How does a protein grip a surface crowded with both kinds of charge? This site on a bacterial CoA-binding domain-containing protein sets loops rich in arginine and lysine beside helices bearing acids and histidines, with a few hydrophobic residues among them. A side chain reaching for an opposite charge can easily land beside a like one.

The target sequence is: MAEKKGEILVSDRQIKKVLEQAKTIAVVGLSPKPERDSHDVSRYMQQNGYVIIPVRPAQKEILGEKAYKTLDLVPGPVDIVNVFRKSEDVIHHVDEAIAVGCKVFWMQLGIENREAAERLTDHGIDVIMNRCIKVDHASYFKKNILI

The binder is a nanobody, which starts as: DVQLVESGGGLVQAGGSLRVSCAASGRTLDDYTVGWFRQAPGKEREFVAAIRWFEGSTYYADSVKGRFTISRDSAKNTVYLQMNSLKPEDTAVYYCAAGEEDYDDDVPDESKYDYWGQGTQVTVSS

Backbone model:
Amino acid sequence: MAEKKGEILVSDRQIKKVLEQAKTIAVVGLSPKPERDSHDVSRYMQQNGYVIIPVRPAQKEILGEKAYKTLDLVPGPVDIVNVFRKSEDVIHHVDEAIAVGCKVFWMQLGIENREAAERLTDHGIDVIMNRCIKVDHASYFKKNILI
Amino acid sequence: DVQLVESGGGLVQAGGSLRVSCAASGRTLDDYTVGWFRQAPGKEREFVAAIRWFEGSTYYADSVKGRFTISRDSAKNTVYLQMNSLKPEDTAVYYCAAGEEDYDDDVPDESKYDYWGQGTQVTVSS
Repeated sequence: MAEKKGEILVSDRQIKKVLEQAKTIAVVGLSPKPERDSHDVSRYMQQNGYVIIPVRPAQKEILGEKAYKTLDLVPGPVDIVNVFRKSEDVIHHVDEAIAVGCKVFWMQLGIENREAAERLTDHGIDVIMNRCIKVDHASYFKKNILI
Repeated sequence: DVQLVESGGGLVQAGGSLRVSCAASGRTLDDYTVGWFRQAPGKEREFVAAIRWFEGSTYYADSVKGRFTISRDSAKNTVYLQMNSLKPEDTAVYYCAAGEEDYDDDVPDESKYDYWGQGTQVTVSS
């Protein structure tokens, strides 16, 4: 049984490795509106080969993929849970992420929650906070697309 | 489209209580923040309180904290604002508003709210 604690990942080397190894991303708070950041970021990741699993309570489908009401309803496990929720609301998704099973819990740019990070790492899940997954991916694997 | 209808306004003495309601129709509110704004005569409309429907998180203007409570009833698709310890300065037209939830929204900013009710008058006499 893996009793290792997860880590809060902060280095480019760690985060690049996460993106190299991941295939599936469950996106909590993925907006159906194309002009919203959560949609733009997820579309970019989908276009770059990741399987996007939308989690948005009132939506049936986003980006051509079936949407789930809550994260624990996603047929798991997934590689990354990418969260677009206000920092104070992130804690509400921790038990769901543990139940579905994920390797990395990624709080998007502008989102930090240390209580959530401690609970997740205590359950062996790595955590990334306050980073945009699109920007990181582009900086590691693409030339001059956003920067 | 979301249609919002407020009710429950009226005249109440200072120190009293009143509950206003906002019934929603047209679609589920699961992806919405629902809020109350108010406008007193001669003043700009101001934020009062809001609830993120699915998450249940609540937000209050400083002027109403501890006196007002926002809540929801999912079965009735309705938001309530319970107003206690009312003061004459609470006199206003109270508007219900709904905007699609986003993680980076500014909840008190009325520009994020796409749907508005007609308003209900609350008058607090001294």

Every structure and binding effect here is computed rather than measured, so even the plausible ones are only predictions. Residues are numbered sequentially along each chain, not by an antibody scheme. Each variant is compared with the parent sequence, meaning the best design so far.

Computed against the starting sequence, E55Y in CDR2 is positive for binding. The glutamate forms a salt bridge with target R85 and hydrogen bonds to H92 and H93, but it also presses against the negative D89. Tyrosine trades all this for close contact with R85 and H93. Removing an acid from beside another acid may be worth more than the lost polar bonds. Y55 joins the parent sequence.

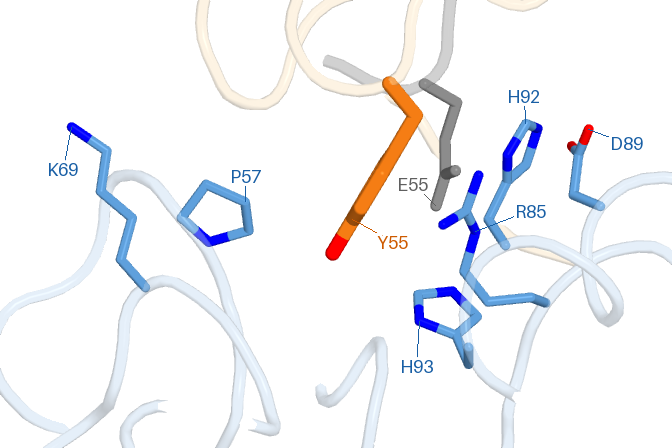
E55Y near target R85, D89, H92 and H93, with the old side chain in gray, the new one in orange and target residues in blue. Here and below, any dashes link polar atoms that lie close in one sampled model; a bond that most other predictions lack is treated as absent in the text.

For S57G, also in CDR2, predicted affinity is flat. Serine hydrogen bonds to target D89 and H92, which glycine only grazes. Elsewhere, binder Y55 gains contact with target P57, and binder Y103 loses its backbone bond to target K86. The serine's bonds appear dispensable, but with no gain, S57 stays.

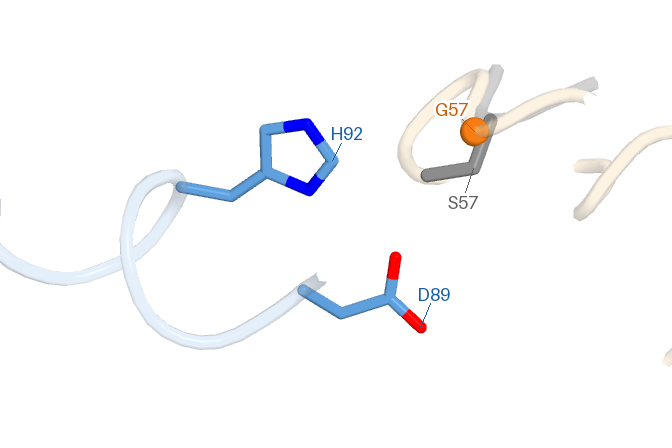
S57G beside target D89 and H92.

If E101L is made in CDR3, the binder is expected to bind about equally well. Glutamate pairs with target R85 and bonds through its backbone to R56, while sitting near the like charge of D89. Leucine makes no lasting contact. Lost attraction and relieved repulsion may roughly cancel, helped by a new salt bridge from binder D102 to target R56. The parent sequence keeps E101.

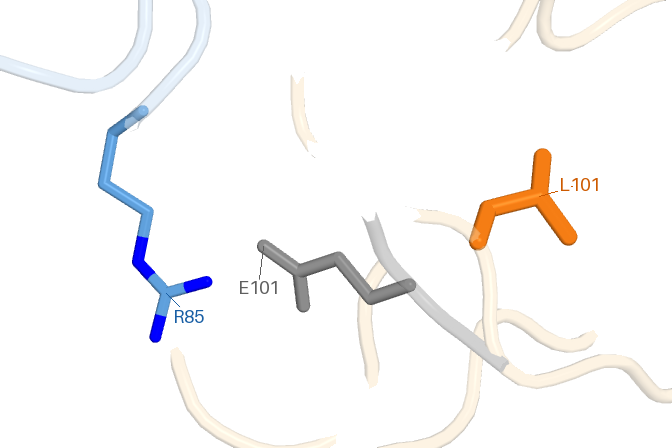
E101L beside target R85.

Modelled against the parent sequence, D31I in CDR1 is strongly negative for binding. Aspartate nestles against a target loop, forming a salt bridge with R56 and hydrogen bonds to Q59 and the backbone of A58. Isoleucine can make none of these bonds and simply rests on P57. That hydrophobic contact seems a poor substitute, and the change is dropped.

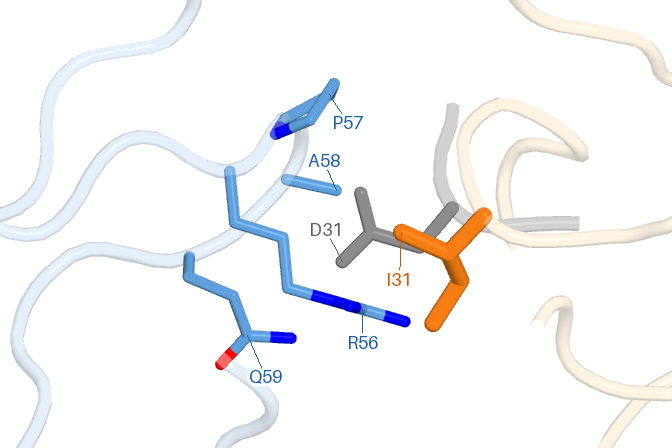
D31I at the target loop from R56 to Q59.

Back in CDR2, Y55L leaves predicted affinity about level. Tyrosine lies against target R85 and H93, whereas leucine touches R85, D89 and H92. An aromatic ring therefore looks optional, which fits the idea that this position benefits from an uncharged side chain of some bulk. Y55 is retained.

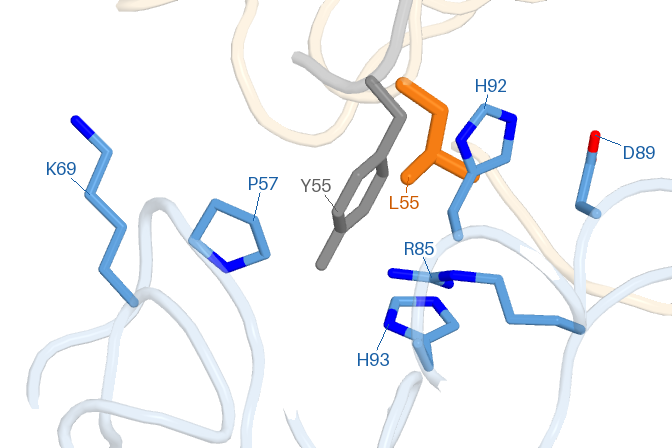
Y55L among target R85, D89, H92 and H93.

If D31E is made, the binder is predicted to bind far worse. Glutamate keeps the charge and a hydrogen bond to target Q59, and it touches P57 and A58. Yet the R56 salt bridge and the bond to the A58 backbone both disappear. One extra methylene apparently puts the carboxylate out of register with its partners, so D31 stays.

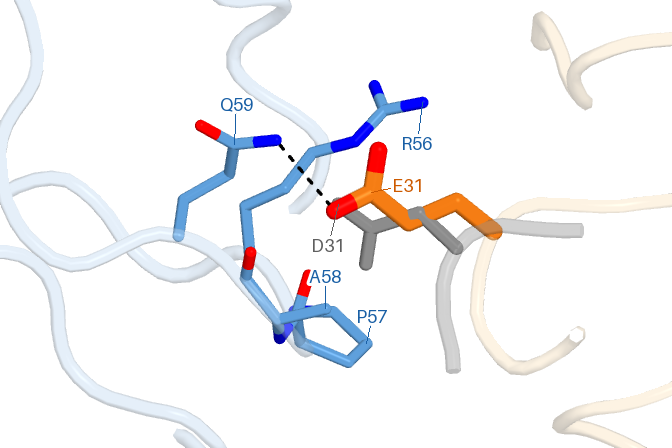
D31E with target R56, P57, A58 and Q59.

Computed against the parent sequence, D104E in CDR3 comes out positive for binding. The aspartate sits near target D37, acid beside acid, with no bond to compensate. Glutamate still faces that charge, but it also settles against D37 and hydrogen bonds to its backbone. Here the extra methylene seems to supply useful reach. E104 is carried forward alongside Y55.

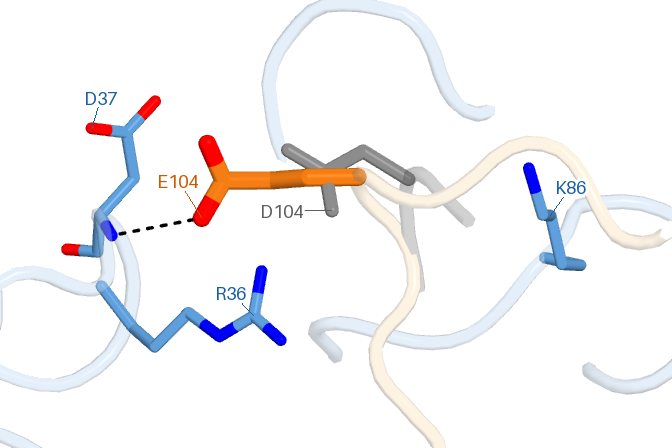
D104E near target R36, D37 and K86.

With E100K in CDR3, predicted affinity goes sharply down. In the parent sequence, this glutamate forms salt bridges with target K33, R36 and R56 and a hydrogen bond to S31. Lysine loses them all and only brushes A58 and Q59, while binder D31 loses its bond to the target's A58 backbone. The basic cluster probably repels the new positive charge. E100 remains.

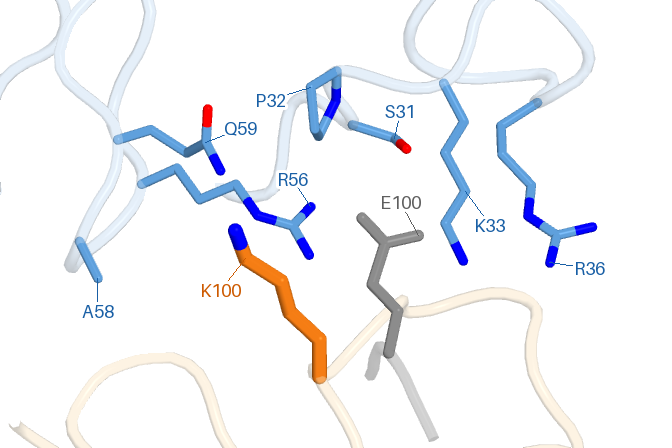
E100K with target S31, K33, R36, R56, A58 and Q59.

If Y103K is made in CDR3, the binder is expected to bind worse. Tyrosine fits among target D37, F84, R85, Q108 and I111, with its backbone bonded to K86. Lysine preserves much of this and adds a hydrogen bond to the L109 backbone, but loses touch with D37 and Q108. A slim, charged chain likely suits this partly hydrophobic spot less well than a broad ring. The change is set aside.

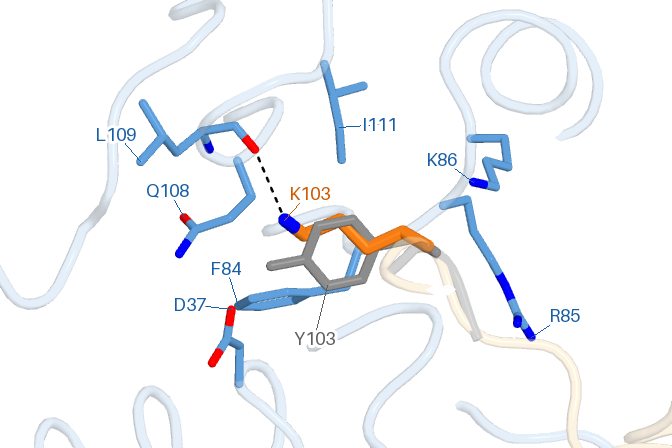
Y103K among target D37, F84, R85, Q108, L109 and I111.

For E104N, the affinity prediction is flat. Asparagine replaces glutamate's close fit and backbone bond at target D37 with a hydrogen bond of its own to that residue, without the repulsion. Negative charge thus seems unnecessary here. What both residues offer, and the original aspartate lacks, is a bond to D37. The parent sequence keeps E104.

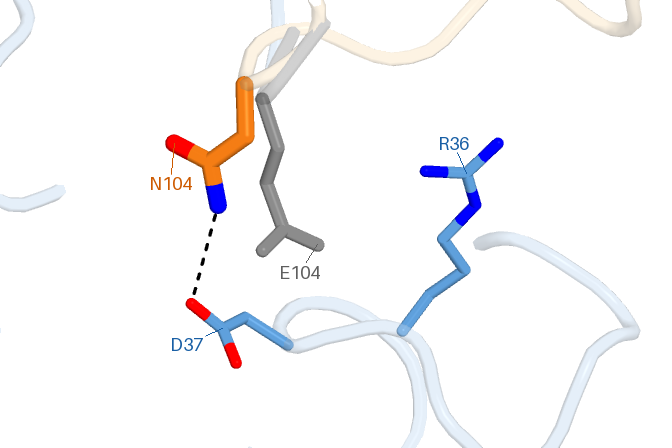
E104N beside target R36 and D37.

Modelled against the parent sequence, Y103D is strongly negative for binding. Aspartate still touches target F84, R85 and I111 and keeps the backbone bond to K86, but gives up tyrosine's contacts with D37 and Q108. Holding a short, charged group against hydrophobic residues is probably costly, even with basic ones nearby. With either charge faring worse than the ring, Y103 stays.

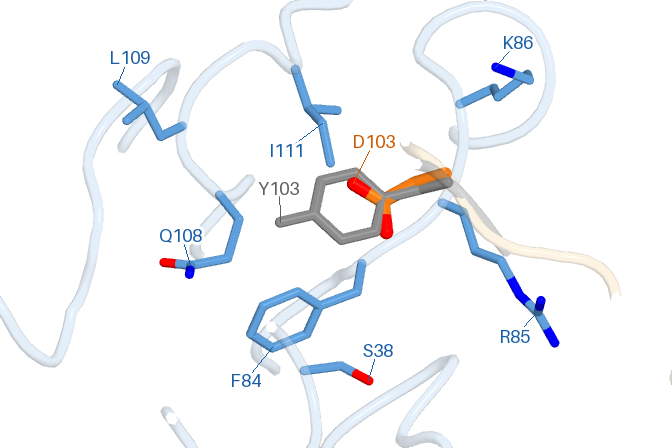
Y103D among target F84, R85, K86, Q108 and I111.

If E101W is made, the binder is predicted to bind worse. Tryptophan keeps the backbone bond to target R56 but loses the salt bridge to R85. Leucine loses that bridge at no clear cost, so bulk is the likelier problem. Other contacts do rearrange: binder D102 and E104 gain salt bridges, while binder D31 lets go of target Q59 and binder R52 parts from target K86 and E88. The change is not kept.

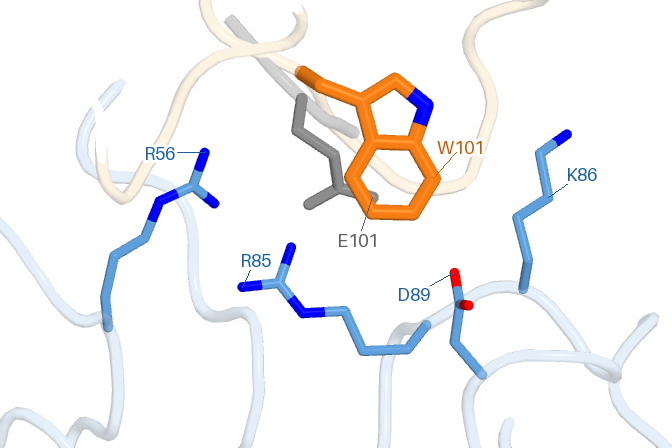
E101W near target R56, R85, K86 and D89.

The computed outcome for D31K, relative to the parent sequence, is strongly negative for binding. Lysine retains contact with target A58 but none of aspartate's polar bonds, and it puts a positive charge where target R56 had a negative partner. The neighbouring binder residue D30 also comes away from target P57. Charge reversal plausibly adds to a poor fit, and D31 is retained.

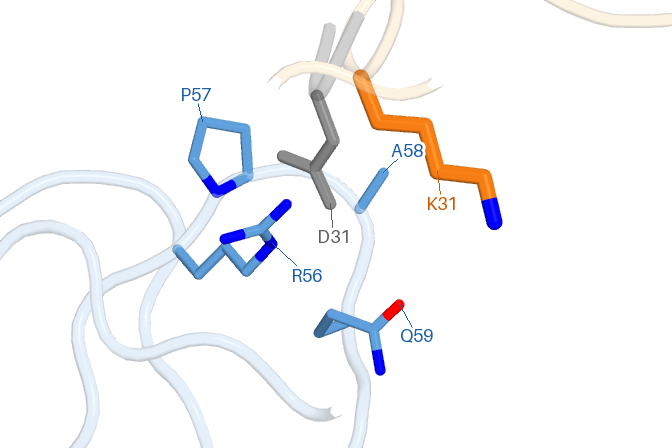
D31K with target R56, P57, A58 and Q59.

With V107T in CDR3, predicted affinity goes up. Neither valine nor the similarly shaped but more polar threonine makes a persistent contact with the target. The differences appear in CDR2, where binder S57 gains a hydrogen bond to target H92, and binder Y59 bonds to target D89 and leans on E88. Meanwhile, binder R52 loses target K86 and E88, and binder Y55 loses a bond to target R85. The effect may be indirect, and these contacts do not clearly explain it. T107 enters the parent sequence.

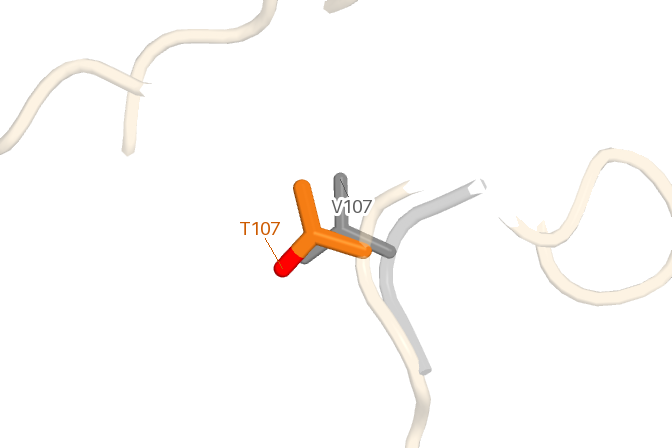
V107T, with no target residue close enough to be drawn.

If D31Y is made, the binder is expected to bind far worse. Tyrosine rests on target P57 in place of aspartate's bonds to R56, A58 and Q59, and the nanobody shifts on the site. Binder R27 and Y32 now meet target A58, while binder F54 leaves target P57 and K69. The ring seems unable to fit where the small acid does, and the change is discarded.

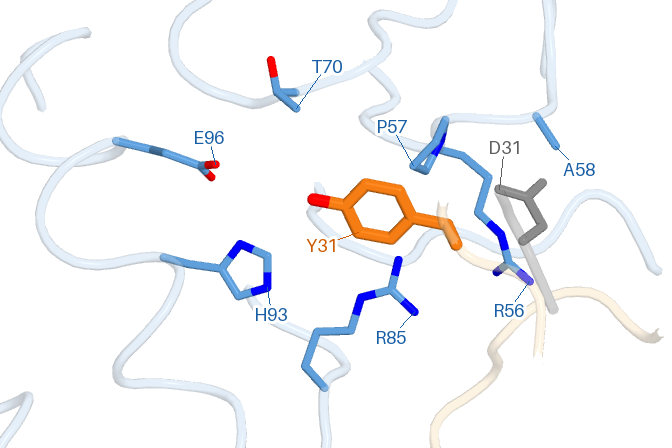
D31Y with target residues including R56, P57, A58 and T70.

The best design overall combines E55Y, D104E and V107T. It is predicted to bind far better than the start, and its interface is modelled with confidence.

Its sequence is: DVQLVESGGGLVQAGGSLRVSCAASGRTLDDYTVGWFRQAPGKEREFVAAIRWFYGSTYYADSVKGRFTISRDSAKNTVYLQMNSLKPEDTAVYYCAAGEEDYEDDTPDESKYDYWGQGTQVTVSS

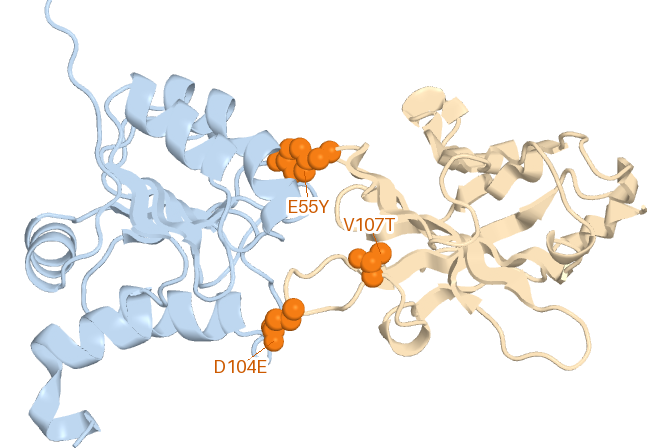
The final complex, with the target in pale blue, the binder in pale orange and the side chains from E55Y, D104E and V107T as orange spheres.

The predictions favor a binder that meets this target's basic loops with precisely placed acids. Binder position 31 calls for aspartate, which engages target R56, A58 and Q59 in a way that even glutamate cannot match. At position 100, glutamate facing target K33 and R56 is far preferable to lysine, the only alternative tried. Position 103 does best with tyrosine's broad ring against target F84, Q108 and I111.

Around these anchors, the predictions favor an uncharged tyrosine or leucine at binder position 55, a side chain at 104 that can hydrogen bond to target D37, and threonine at 107, for reasons that remain unclear. Position 57 tolerates glycine, and 101 tolerates leucine. The changes to avoid are replacing D31, reversing the charge at 100, putting either charge at 103, returning glutamate to 55, and introducing tryptophan at 101.